Side Chains on a Strand Surface: Mutation Trials on a Minibinder for HslJ

The target is heat shock protein HslJ from the bacterium Agreia; the sequence shown may be only one domain of it. The binder is a 94-residue minibinder built mostly from helices. Every structure and every effect on binding described here is computed; none is an experimental measurement.

Target sequence: MTVLRRARVTATILLGVMVLSACTPGSSPGATNDAAPSPFVGGWAESAATGDTTITFDETGEFVGFDGCNTQNGSFVASGPGITLSITSATEVACSEDVWLEKVTSAHLDGDSLVMTDSSGAQLGRLLKTEP

Starting design: SSFTQEELDFIQDVVQIYQEEVQEVVKTVRKRRGKNEELDELAVKFRNVFHTILLLINKLKRLGGNPDPELERELRRKLKELVRLLKEIKEFAQ

Predicted structure:
């Protein structure tokens, strides 16, 4: 029986999250603007199935994503209540699946969900945090 | 000792191959036995570690050969975790 392999005690991740919990949304020139750890930092995924879109944002303003076929690299910055994403490179594996991550330009939080949007504001997909 | 640019490129290529292998395992299992939530959860954990590794590699490459032992230790730690997850996922192909 292998179920016990799934018991995770990852105190290291909790320490990073605890520091980030002080982040507040705001446009004032306060200390929490773009200096505070973003609530976007961390890993996000559409679901656990093959072909799912996943993305990870780090504290330095960089991300990597996987759209089920290719890996994307880029940067993100605060933009009002959300973020703006810029993809700077991607792998070019031939892909027979319909993918959407390459179209993303912005994202915002809606409850526990990360809503990914294109340049017209249309929703491309909705991701959930993958690490507690 | 520090990772060279060539070693970082090699690691990046290897972990990309592992990600493709995980995709094939998940697809094969789903075709033969239907959806498996435990396998899907392992695949998500694998992708998160994979992304972390790519971010670490990018940071190390930007250092241009300047050593950063903390980032190097983290990369090694994440690589071990990735291999452990790969083994668990491949057990579902049995």
């Amino acid at each position: 029986m292998t179920v016990l392999r799934r018991a995770r005690v990852t105190a290291t991740i909790l320490l990073g999250v605890m520091v980030l919990s002080a982040c507040t949304p705001g446009s004032s020139p306060g200390a929490t603007n773009d200096a505070a750890p973003s609530p976007f930092v961390g890993g996000w995924a559409e679901s656990a199935a093959t072909g799912d879109t996943t993305i990870t944002f780090d504290e330095t303003g960089e991300f990597v994503g996987f759209d089920g076929c290719n890996t994307q690299n880029g940067s993100f910055v605060a933009s009002g209540p959300g973020i703006t994403l810029s993809i700077t490179s991607a792998t070019e594996v031939a892909c027979s699946e319909d993918v959407w991550l390459e179209k993303v330009t912005s994202a915002h939080l809606d409850g526990d969900s990360l809503v990914m949007t294109d340049s017209s504001g249309a929703q491309l997909g909705r991701l959930l945090k993958t690490e507690p | 000792s520090s990772f060279t640019q060539e070693e970082l490129d090699f690691i990046q290529d290897v972990v990309q191959i592992y990600q493709e292998e995980v995709q094939e395992v998940v697809k094969t299992v789903r075709k033969r036995r239907g959806k498996n939530e435990e396998l899907d959860e392992l695949a998500v954990k694998f992708r998160n570690v994979f992304h972390t590794i790519l971010l670490l590699i990018n940071k190390l490459k930007r250092l241009g050969g300047n050593p950063d032992p903390e980032l190097e230790r983290e990369l090694r730690r994440k690589l071990k975790e990735l291999v452990r997850l790969l083994k668990e996922i491949k057990e579902f192909a049995q």

In the starting model, the binder lays helices 1 and 2 against the target, mostly over strands. Helix 2 carries the larger share. Its Leu54 and Leu55 pack on a patch around the target's Val64, with Leu55 also reaching Thr56, Asp58, Glu62 and Phe63. His51 spreads over the target's Thr54 to Thr56 and Val64 to Phe66. Arg47 packs on the target's Thr54 and Phe66, and Asn48 hydrogen-bonds to Thr130. Further along, Asn58 hydrogen-bonds to the target's Asn73, while Lys59 and Arg62 form salt bridges with Asp58 and Glu62. Helix 1 adds Gln16, Gln19, Gln23 and Lys27 at the edge. Each trial below changes the current lead, which is the best design so far, and is compared with it.

Trial 1 carries p.Phe50Trp, in helix 2. For this variant, the interface with the target is predicted to bind much better. In the starting design, Phe50 only grazes the target's Thr71; the new tryptophan packs on the target's Phe66 in a slightly shifted pose, and Lys59 also gains contact with Thr60. A larger aromatic side chain probably covers more of this nonpolar surface. The mutation is carried forward, and this design becomes the current lead.

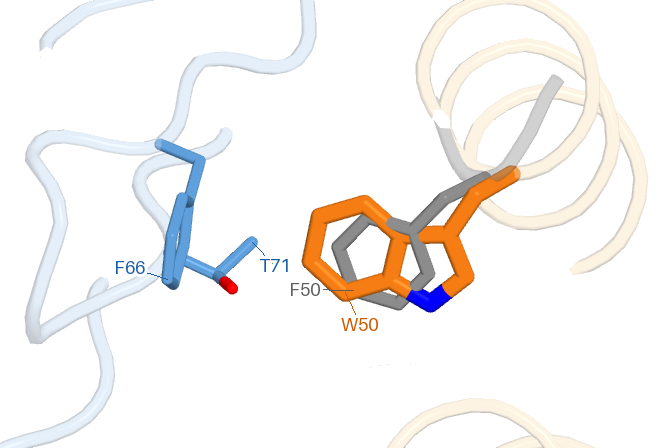
Close-up of p.Phe50Trp, with the old side chain in gray, the new one in orange and the target's Phe66 and Thr71 in blue. Dashes in these pictures mark polar contacts in a single prediction; a bond that most other predictions lack is treated as absent in the text.

Trial 2 carries p.Lys59Glu, in helix 2. The mutation likely disfavors complex formation, and the predicted loss is large. In the current lead, Lys59 forms salt bridges with the target's Asp58 and Glu62 and packs on Thr60. The variant yields no reliable model of the complex, so its new contacts cannot be read. The likely reason is charge: glutamate is negative, like the two target residues that lysine pairs with. The current lead stays as it is.

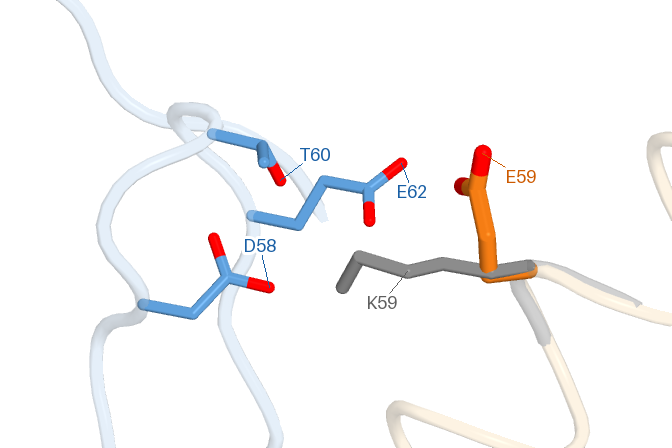
Close-up of p.Lys59Glu, laid onto the earlier design's pose, with the target's Asp58, Thr60 and Glu62.

Trial 3 carries p.Leu54Phe/p.Leu55Tyr, two neighbors in helix 2. The annotation for the pair is affinity-reducing, by a wide margin, as a prediction. Leu54 packs on the target's Val64, and Leu55 packs on Thr56, Asp58, Glu62, Phe63 and Val64. With both replaced, the model no longer places the binder dependably. Two bulkier aromatic rings may be too large for a surface that the leucines already fill, but the trial cannot say which mutation does the damage. Neither is kept.

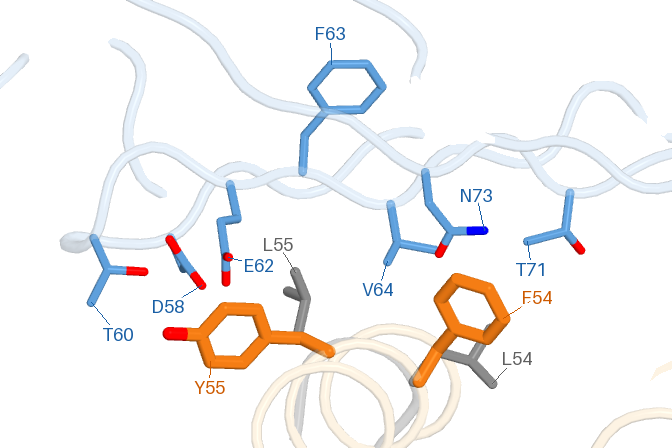
Close-up of p.Leu54Phe/p.Leu55Tyr, laid onto the earlier design's pose, with the target's Asp58, Thr60, Glu62, Phe63, Val64, Thr71 and Asn73.

Trial 4 returns to position 59 with p.Lys59Ile. Judged against the current lead, the variant's predicted hold on the target is much looser. The starting point is the same lysine, bridging to the target's Asp58 and Glu62 and packing on Thr60. Again the computed complex is too uncertain to show what replaces those contacts. Isoleucine has no charge, so it cannot form either salt bridge, which probably explains the loss. The lysine remains in the current lead.

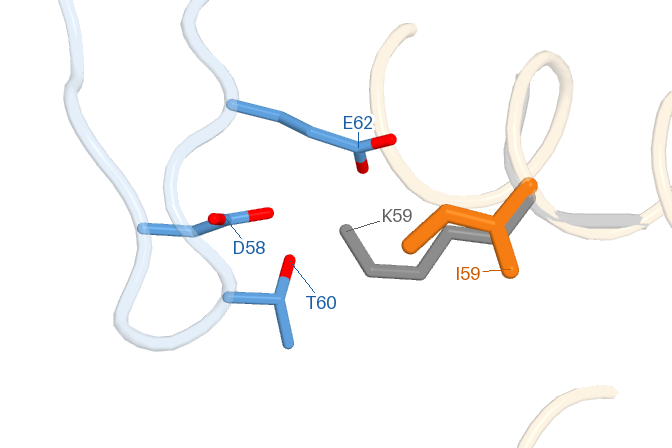
Close-up of p.Lys59Ile, laid onto the earlier design's pose, with the target's Asp58, Thr60 and Glu62.

Trial 5 carries p.Leu54Ile, in helix 2. Relative to the current lead, predicted binding deteriorates. The new isoleucine still packs on the target's Val64, just as leucine does. The pose shifts, however: the binder's Ile11, Tyr18 and Val26 pick up contacts with the target's Met18, Leu15 and Thr50, while Arg47 loses Phe66. The contacts do not settle why the result is worse, since the mutated position keeps its partner and others gain some. Leu54 is retained.

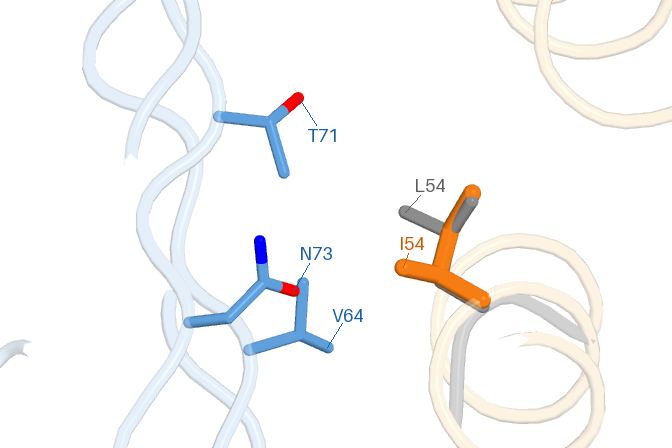
Close-up of p.Leu54Ile, with the old binder laid onto the new pose, and the target's Val64, Thr71 and Asn73.

Trial 6 carries p.Pro69Ile, in helix 3. For this variant, the interface with the target is predicted to bind about as well as before. Neither proline nor isoleucine makes a steady contact with the target here. The pose moves a little, and Lys35 gains a hydrogen bond to the backbone of the target's Ala48. A position away from the interface would be expected to matter little, and that fits the result. The mutation is not carried forward.

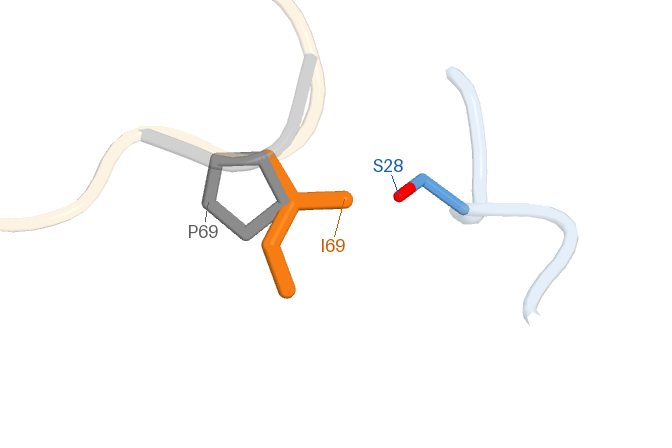
Close-up of p.Pro69Ile, with the old binder laid onto the new pose, and the target's Ser28.

Trial 7 carries p.Val44Arg/p.Arg47Ile, both in helix 2. The pair likely disfavors complex formation, according to the prediction. Position 44 packs on the target's Thr130 both before and after. Arg47 hydrogen-bonds to the target's Thr54 and packs on Thr54 and Phe66; the isoleucine keeps only the packing on Thr54. Phe10 gains Met18 and His51 gains a hydrogen bond to Thr56, without making up the difference. Losing the polar, long arginine at 47 may contribute, though the two mutations are not separated. Neither enters the current lead.

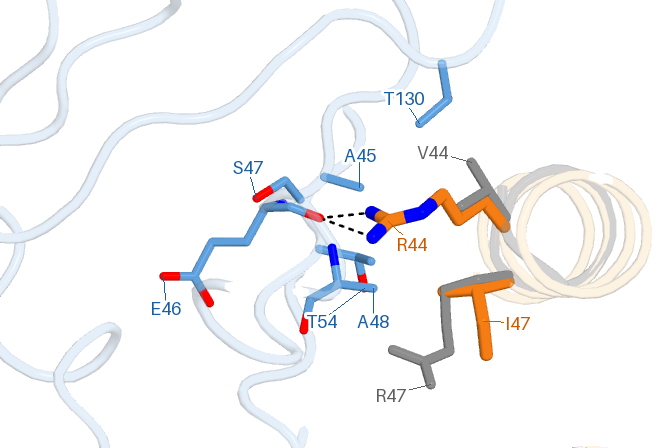
Close-up of p.Val44Arg/p.Arg47Ile, with the old binder laid onto the new pose, and the target's Ala45, Glu46, Ser47, Ala48, Thr54 and Thr130.

Trial 8 carries p.His51Asn, in helix 2. The predicted annotation is affinity-enhancing. His51 hydrogen-bonds to the target's Thr54 and packs on Thr54, Thr56, Val64, Gly65 and Phe66. The smaller asparagine keeps the hydrogen bond but packs only on Val64. Around it, Gln19 gains Phe66 and Arg47 forms a salt bridge with the target's Asp52, while Arg47 and Trp50 both lose Phe66. The direct contacts shrink, so they do not explain the gain by themselves; the new salt bridge may help. The mutation is carried forward in a new current lead.

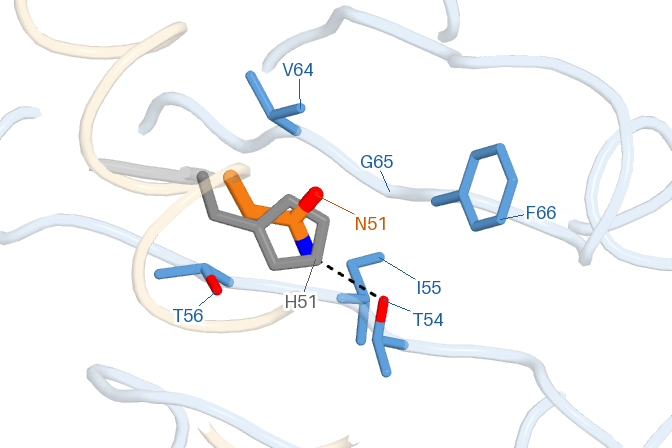
Close-up of p.His51Asn, with the target's Thr54, Ile55, Thr56, Val64, Gly65 and Phe66.

Trial 9 carries p.Gln19Asn/p.Asn48Ala/p.Asn58Met, one mutation in helix 1 and two in helix 2. Judged against the current lead, the triple variant's predicted hold on the target is looser. Gln19 packs on the target's Phe66, and the shorter asparagine scarcely reaches it. Asn48 packs on Gly43 and Glu131 and hydrogen-bonds to Thr130, where alanine makes only slight contact. Asn58 gives up its hydrogen bond to the target's Asn73, and methionine packs there instead. Arg47 also loses its bridge to Asp52. Shorter or less polar side chains plausibly cost contacts, but no single mutation can be blamed. None is kept.

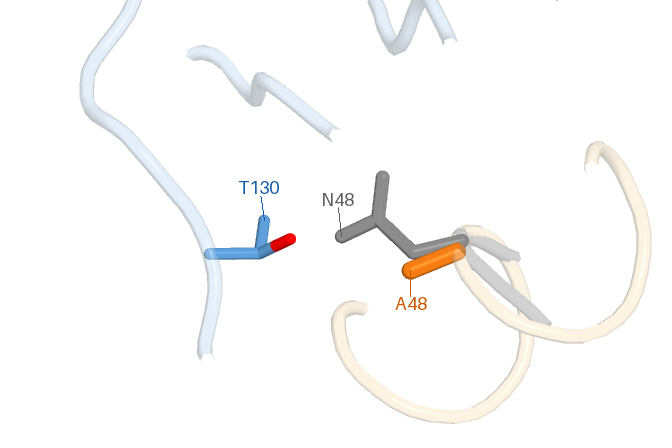
Close-up of p.Asn48Ala from this triple variant, with the old binder laid onto the new pose, and the target's Thr130.

Trial 10 carries p.Val44Trp, in helix 2. Relative to the current lead, predicted binding deteriorates. Valine packs on the target's Ala45 and Thr130. Tryptophan covers more ground locally, packing on Ala45, Glu46, Ser47 and Ala48 and hydrogen-bonding to the backbone of Glu46, but it leaves Thr130. Elsewhere Gln19 loses Phe66 and Arg47 loses its salt bridge with Asp52. The large side chain perhaps gains its own contacts at the expense of its neighbors'. Valine stays at 44.

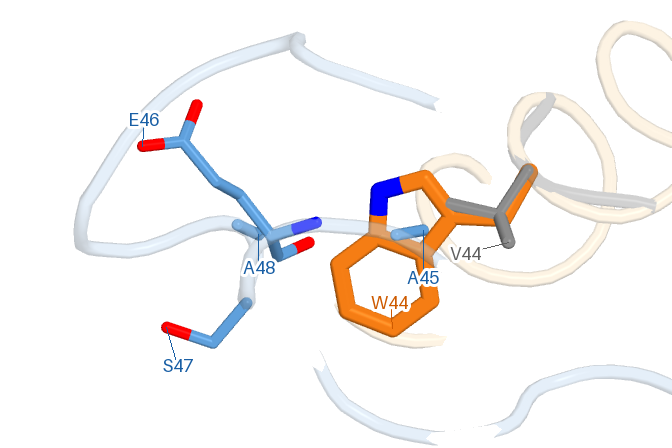
Close-up of p.Val44Trp, with the old binder laid onto the new pose, and the target's Ala45, Glu46, Ser47 and Ala48.

Trial 11 carries p.Leu55His, in helix 2. For this variant, the interface with the target is predicted to bind much worse. Leu55 is the broadest nonpolar contact in the design, packing on the target's Thr56, Asp58, Glu62, Phe63 and Val64. With histidine, the computation does not settle on a credible complex. Histidine is more polar than leucine, which probably suits the nonpolar Phe63 and Val64 poorly. The leucine is retained.

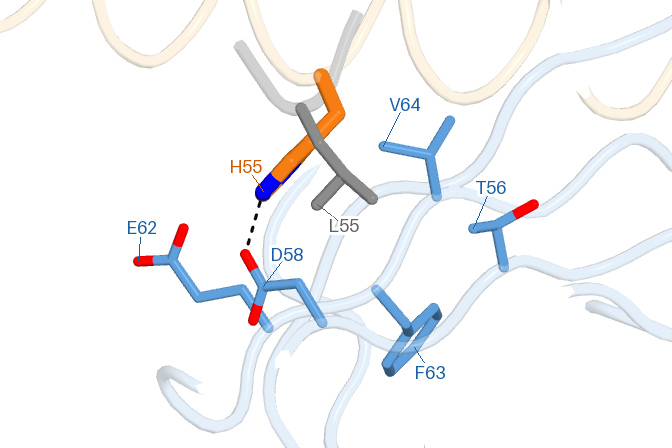
Close-up of p.Leu55His, with the target's Thr56, Asp58, Glu62, Phe63 and Val64.

Trial 12 carries p.Val44Tyr/p.Leu55Val, both in helix 2. The pair likely disfavors complex formation, with a large predicted loss. Before the change, Val44 packs on the target's Ala45 and Thr130, and Leu55 covers Thr56, Asp58, Glu62, Phe63 and Val64. Afterward, no dependable binding arrangement emerges. Valine is smaller than leucine and may leave part of that patch uncovered, yet the tyrosine at 44 arrives at the same time, so the cause stays open. Both mutations are dropped.

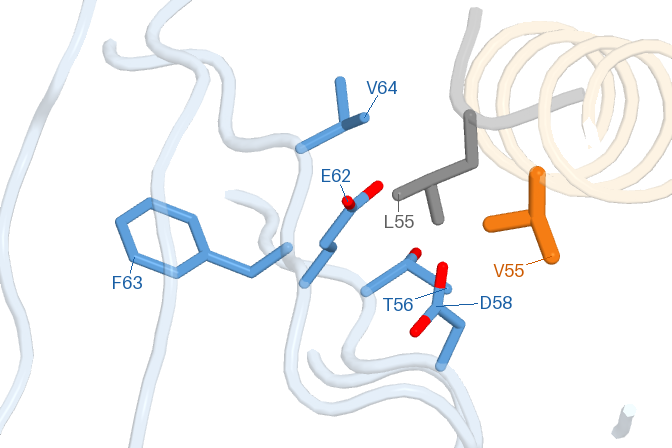
Close-up of p.Leu55Val from this double variant, with the target's Thr56, Asp58, Glu62, Phe63 and Val64.

Trial 13 carries p.Gln23Asn/p.Asn51His, in helices 1 and 2; the second restores the original histidine. The predicted annotation is affinity-reducing. Gln23 packs on the target's Phe66 and hydrogen-bonds to the backbone of Gly68; the shorter asparagine loses that bond and hardly meets Phe66. His51 regains its wide packing from Thr54 to Thr56 and from Val64 to Phe66, but Arg47 again loses its bridge to Asp52. Asparagine's shorter reach at 23 may matter, although the two changes cannot be told apart. The current lead is unchanged.

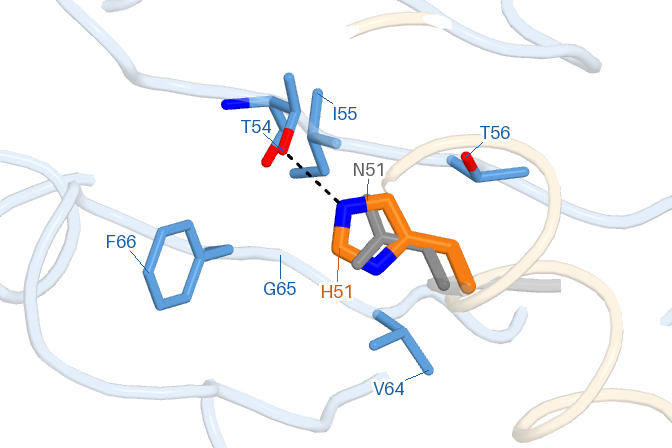
Close-up of p.Asn51His from this double variant, with the target's Thr54, Ile55, Thr56, Val64, Gly65 and Phe66.

Trial 14 carries p.Asn58Asp, in helix 2. Judged against the current lead, the variant's predicted hold on the target is much looser. Asn58 hydrogen-bonds to the target's Asn73. The aspartate loses that bond and sits near the target's Glu62, a side chain of the same charge. Nearby, Leu55 loses Asp58 and Lys59 loses Thr60. Repulsion between the two negative groups is the likely reason. Asparagine stays in place.

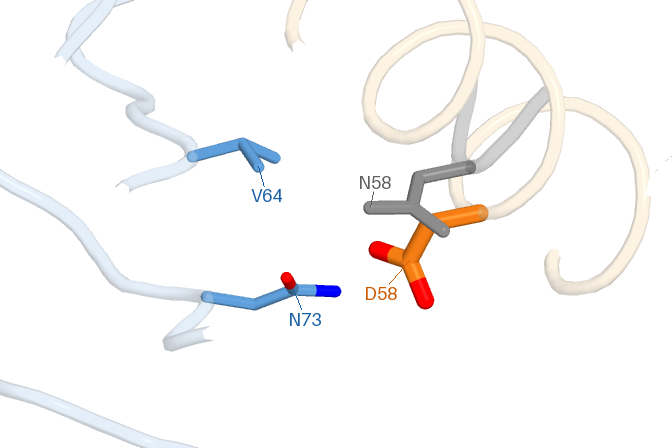
Close-up of p.Asn58Asp, with the target's Val64 and Asn73.

Trial 15 carries p.Val44Ile/p.Asn48Ile, both in helix 2. Relative to the current lead, predicted binding improves. Ile44 keeps Ala45 but loses Thr130. Asn48 gives up its hydrogen bond to Thr130 and its packing on Glu131; Ile48 packs instead on the target's Gly43, Thr54 and Thr130. Trp50 regains Phe66, and Asn51 adds a hydrogen bond to Thr56. A larger nonpolar side chain at 48 may suit this spot, though the pair is not separated. Both mutations are carried forward in a new current lead.

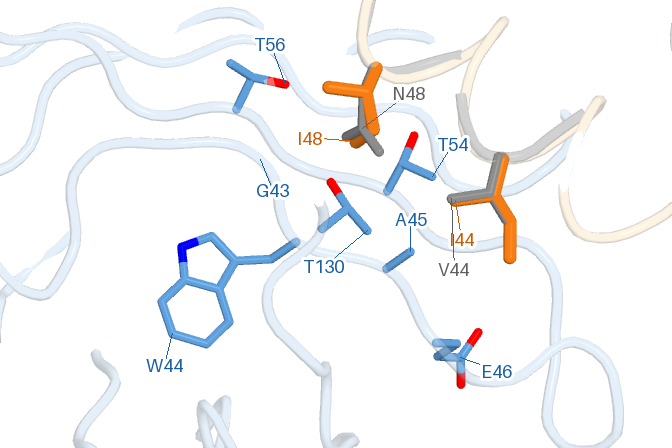
Close-up of p.Val44Ile/p.Asn48Ile, with the target's Gly43, Trp44, Ala45, Glu46, Thr54, Thr56 and Thr130.

Trial 16 carries p.Ser2His/p.Asp13Ala/p.Ala43Val, at the N-terminal loop, helix 1 and helix 2. For the triple variant, the interface with the target is predicted to bind better. None of the three positions makes a steady contact with the target before or after. The pose shifts: Lys35 gains a hydrogen bond to the backbone of Ala48, while Asn51 loses its bond to Thr56 and Lys59 its bridge to Glu62. These contacts do not explain the improvement, and no mutation can be singled out. All three are carried forward, and the design becomes the current lead.

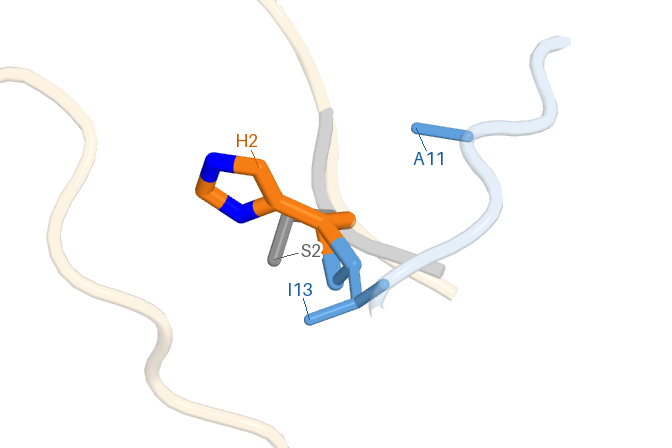
Close-up of p.Ser2His from this triple variant, with the old binder laid onto the new pose, and the target's Ala11 and Ile13.

Trial 17 carries p.Lys35Ile/p.Asp40Ala/p.Leu54Met, in a loop and helix 2. The trio likely leaves complex formation about where it was, by prediction. Ile35 loses the hydrogen bond to the backbone of Ala48, and Ala40 touches Ala48 less than aspartate does. Met54 still packs on Val64. Meanwhile Gln23 gains Gly68, Ile44 gains Thr130, and Arg47 hydrogen-bonds to the backbone of Asp52. Gains and losses may roughly cancel. The mutations are left out.

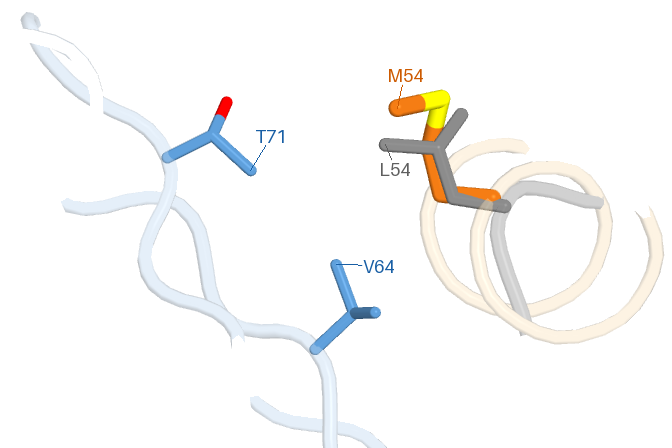
Close-up of p.Leu54Met from this triple variant, with the target's Val64 and Thr71.

Trial 18 carries p.Glu41Ala/p.Leu56Gln, both in helix 2. The predicted annotation is affinity-neutral, or close to it. Neither position makes steady contact with the target, with the old side chains or the new ones, and the pose moves only in ways that leave the listed contacts alone. Side chains that do not meet the target offer little direct reason for a change. The current lead stays.

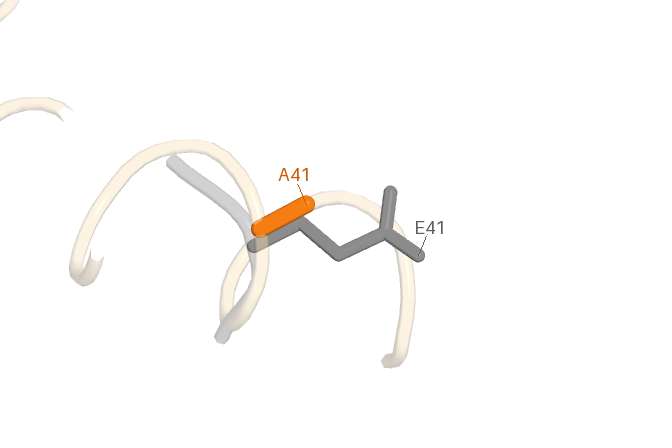
Close-up of p.Glu41Ala from this double variant, with no target residue close enough to be drawn.

Trial 19 carries p.Arg30Tyr, in helix 1. Judged against the current lead, the variant's predicted hold on the target is neither clearly firmer nor looser. Arg30 forms a salt bridge with the target's Asp52; tyrosine, which lacks the positive charge, makes no steady contact. Lys59 picks up packing on Thr60 as the pose shifts, which may offset the loss. The arginine is kept.

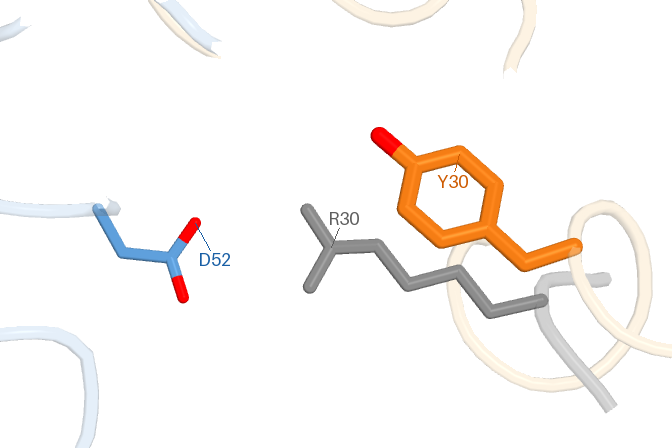
Close-up of p.Arg30Tyr, with the target's Asp52.

The trials end here, and the design from trial 16 is the overall best. It combines p.Phe50Trp, p.His51Asn, p.Val44Ile/p.Asn48Ile and p.Ser2His/p.Asp13Ala/p.Ala43Val, and is predicted to bind much better than the starting design.

Final design: SHFTQEELDFIQAVVQIYQEEVQEVVKTVRKRRGKNEELDELVIKFRIVWNTILLLINKLKRLGGNPDPELERELRRKLKELVRLLKEIKEFAQ

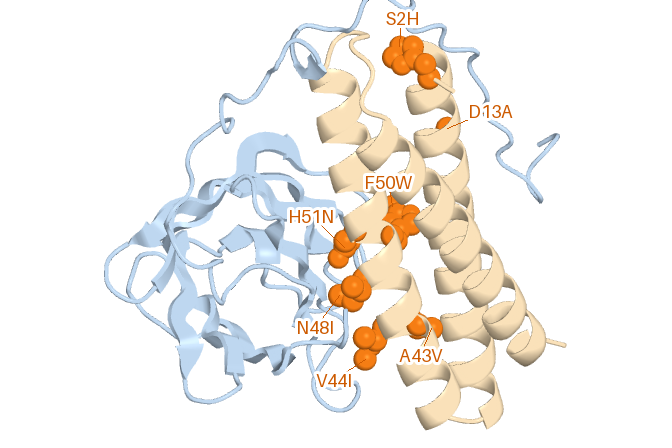
The whole final complex, with the target in pale blue, the binder in pale orange and the side chains that differ from the start as orange spheres.

What this target wants, as far as the predictions go, is a helix 2 with a nonpolar center and a positive end. At the center, leucine is favored at position 55, against the target's Thr56, Phe63 and Val64: histidine alone is much worse, and tyrosine and valine fare no better in pairs. Leucine also suits position 54, where isoleucine is worse; methionine appears tolerated, but only within a triple change. Tryptophan is favored over phenylalanine at 50, near the target's Phe66 and Thr71.

At position 59, the predictions favor a positive charge facing the target's Asp58 and neighboring glutamates, since both glutamate and isoleucine cost a great deal. Arg62, never varied, faces Glu62 in the same way. Position 58 favors a neutral, polar asparagine beside the target's Asn73; an added negative charge is strongly disfavored.

Toward the other end of helix 2, isoleucines at 44 and 48 are favored as a pair, facing the target's Ala45, Gly43, Thr54 and Thr130. Tryptophan at 44 is disfavored. Asparagine at 51 is favored over histidine, even though it touches less, a reminder that more contacts do not guarantee a better prediction. Keeping Arg47, Gln19 and Gln23 looks sensible, but their replacements are seen only in combinations.

Not every contact carries weight: losing the Arg30 salt bridge changes little. Positions away from the target are mostly quiet, yet three of them together bring an improvement that the contacts leave unexplained. The main things to avoid are negative charge near the target's Asp58 and Glu62, and any disturbance of the leucine at 55.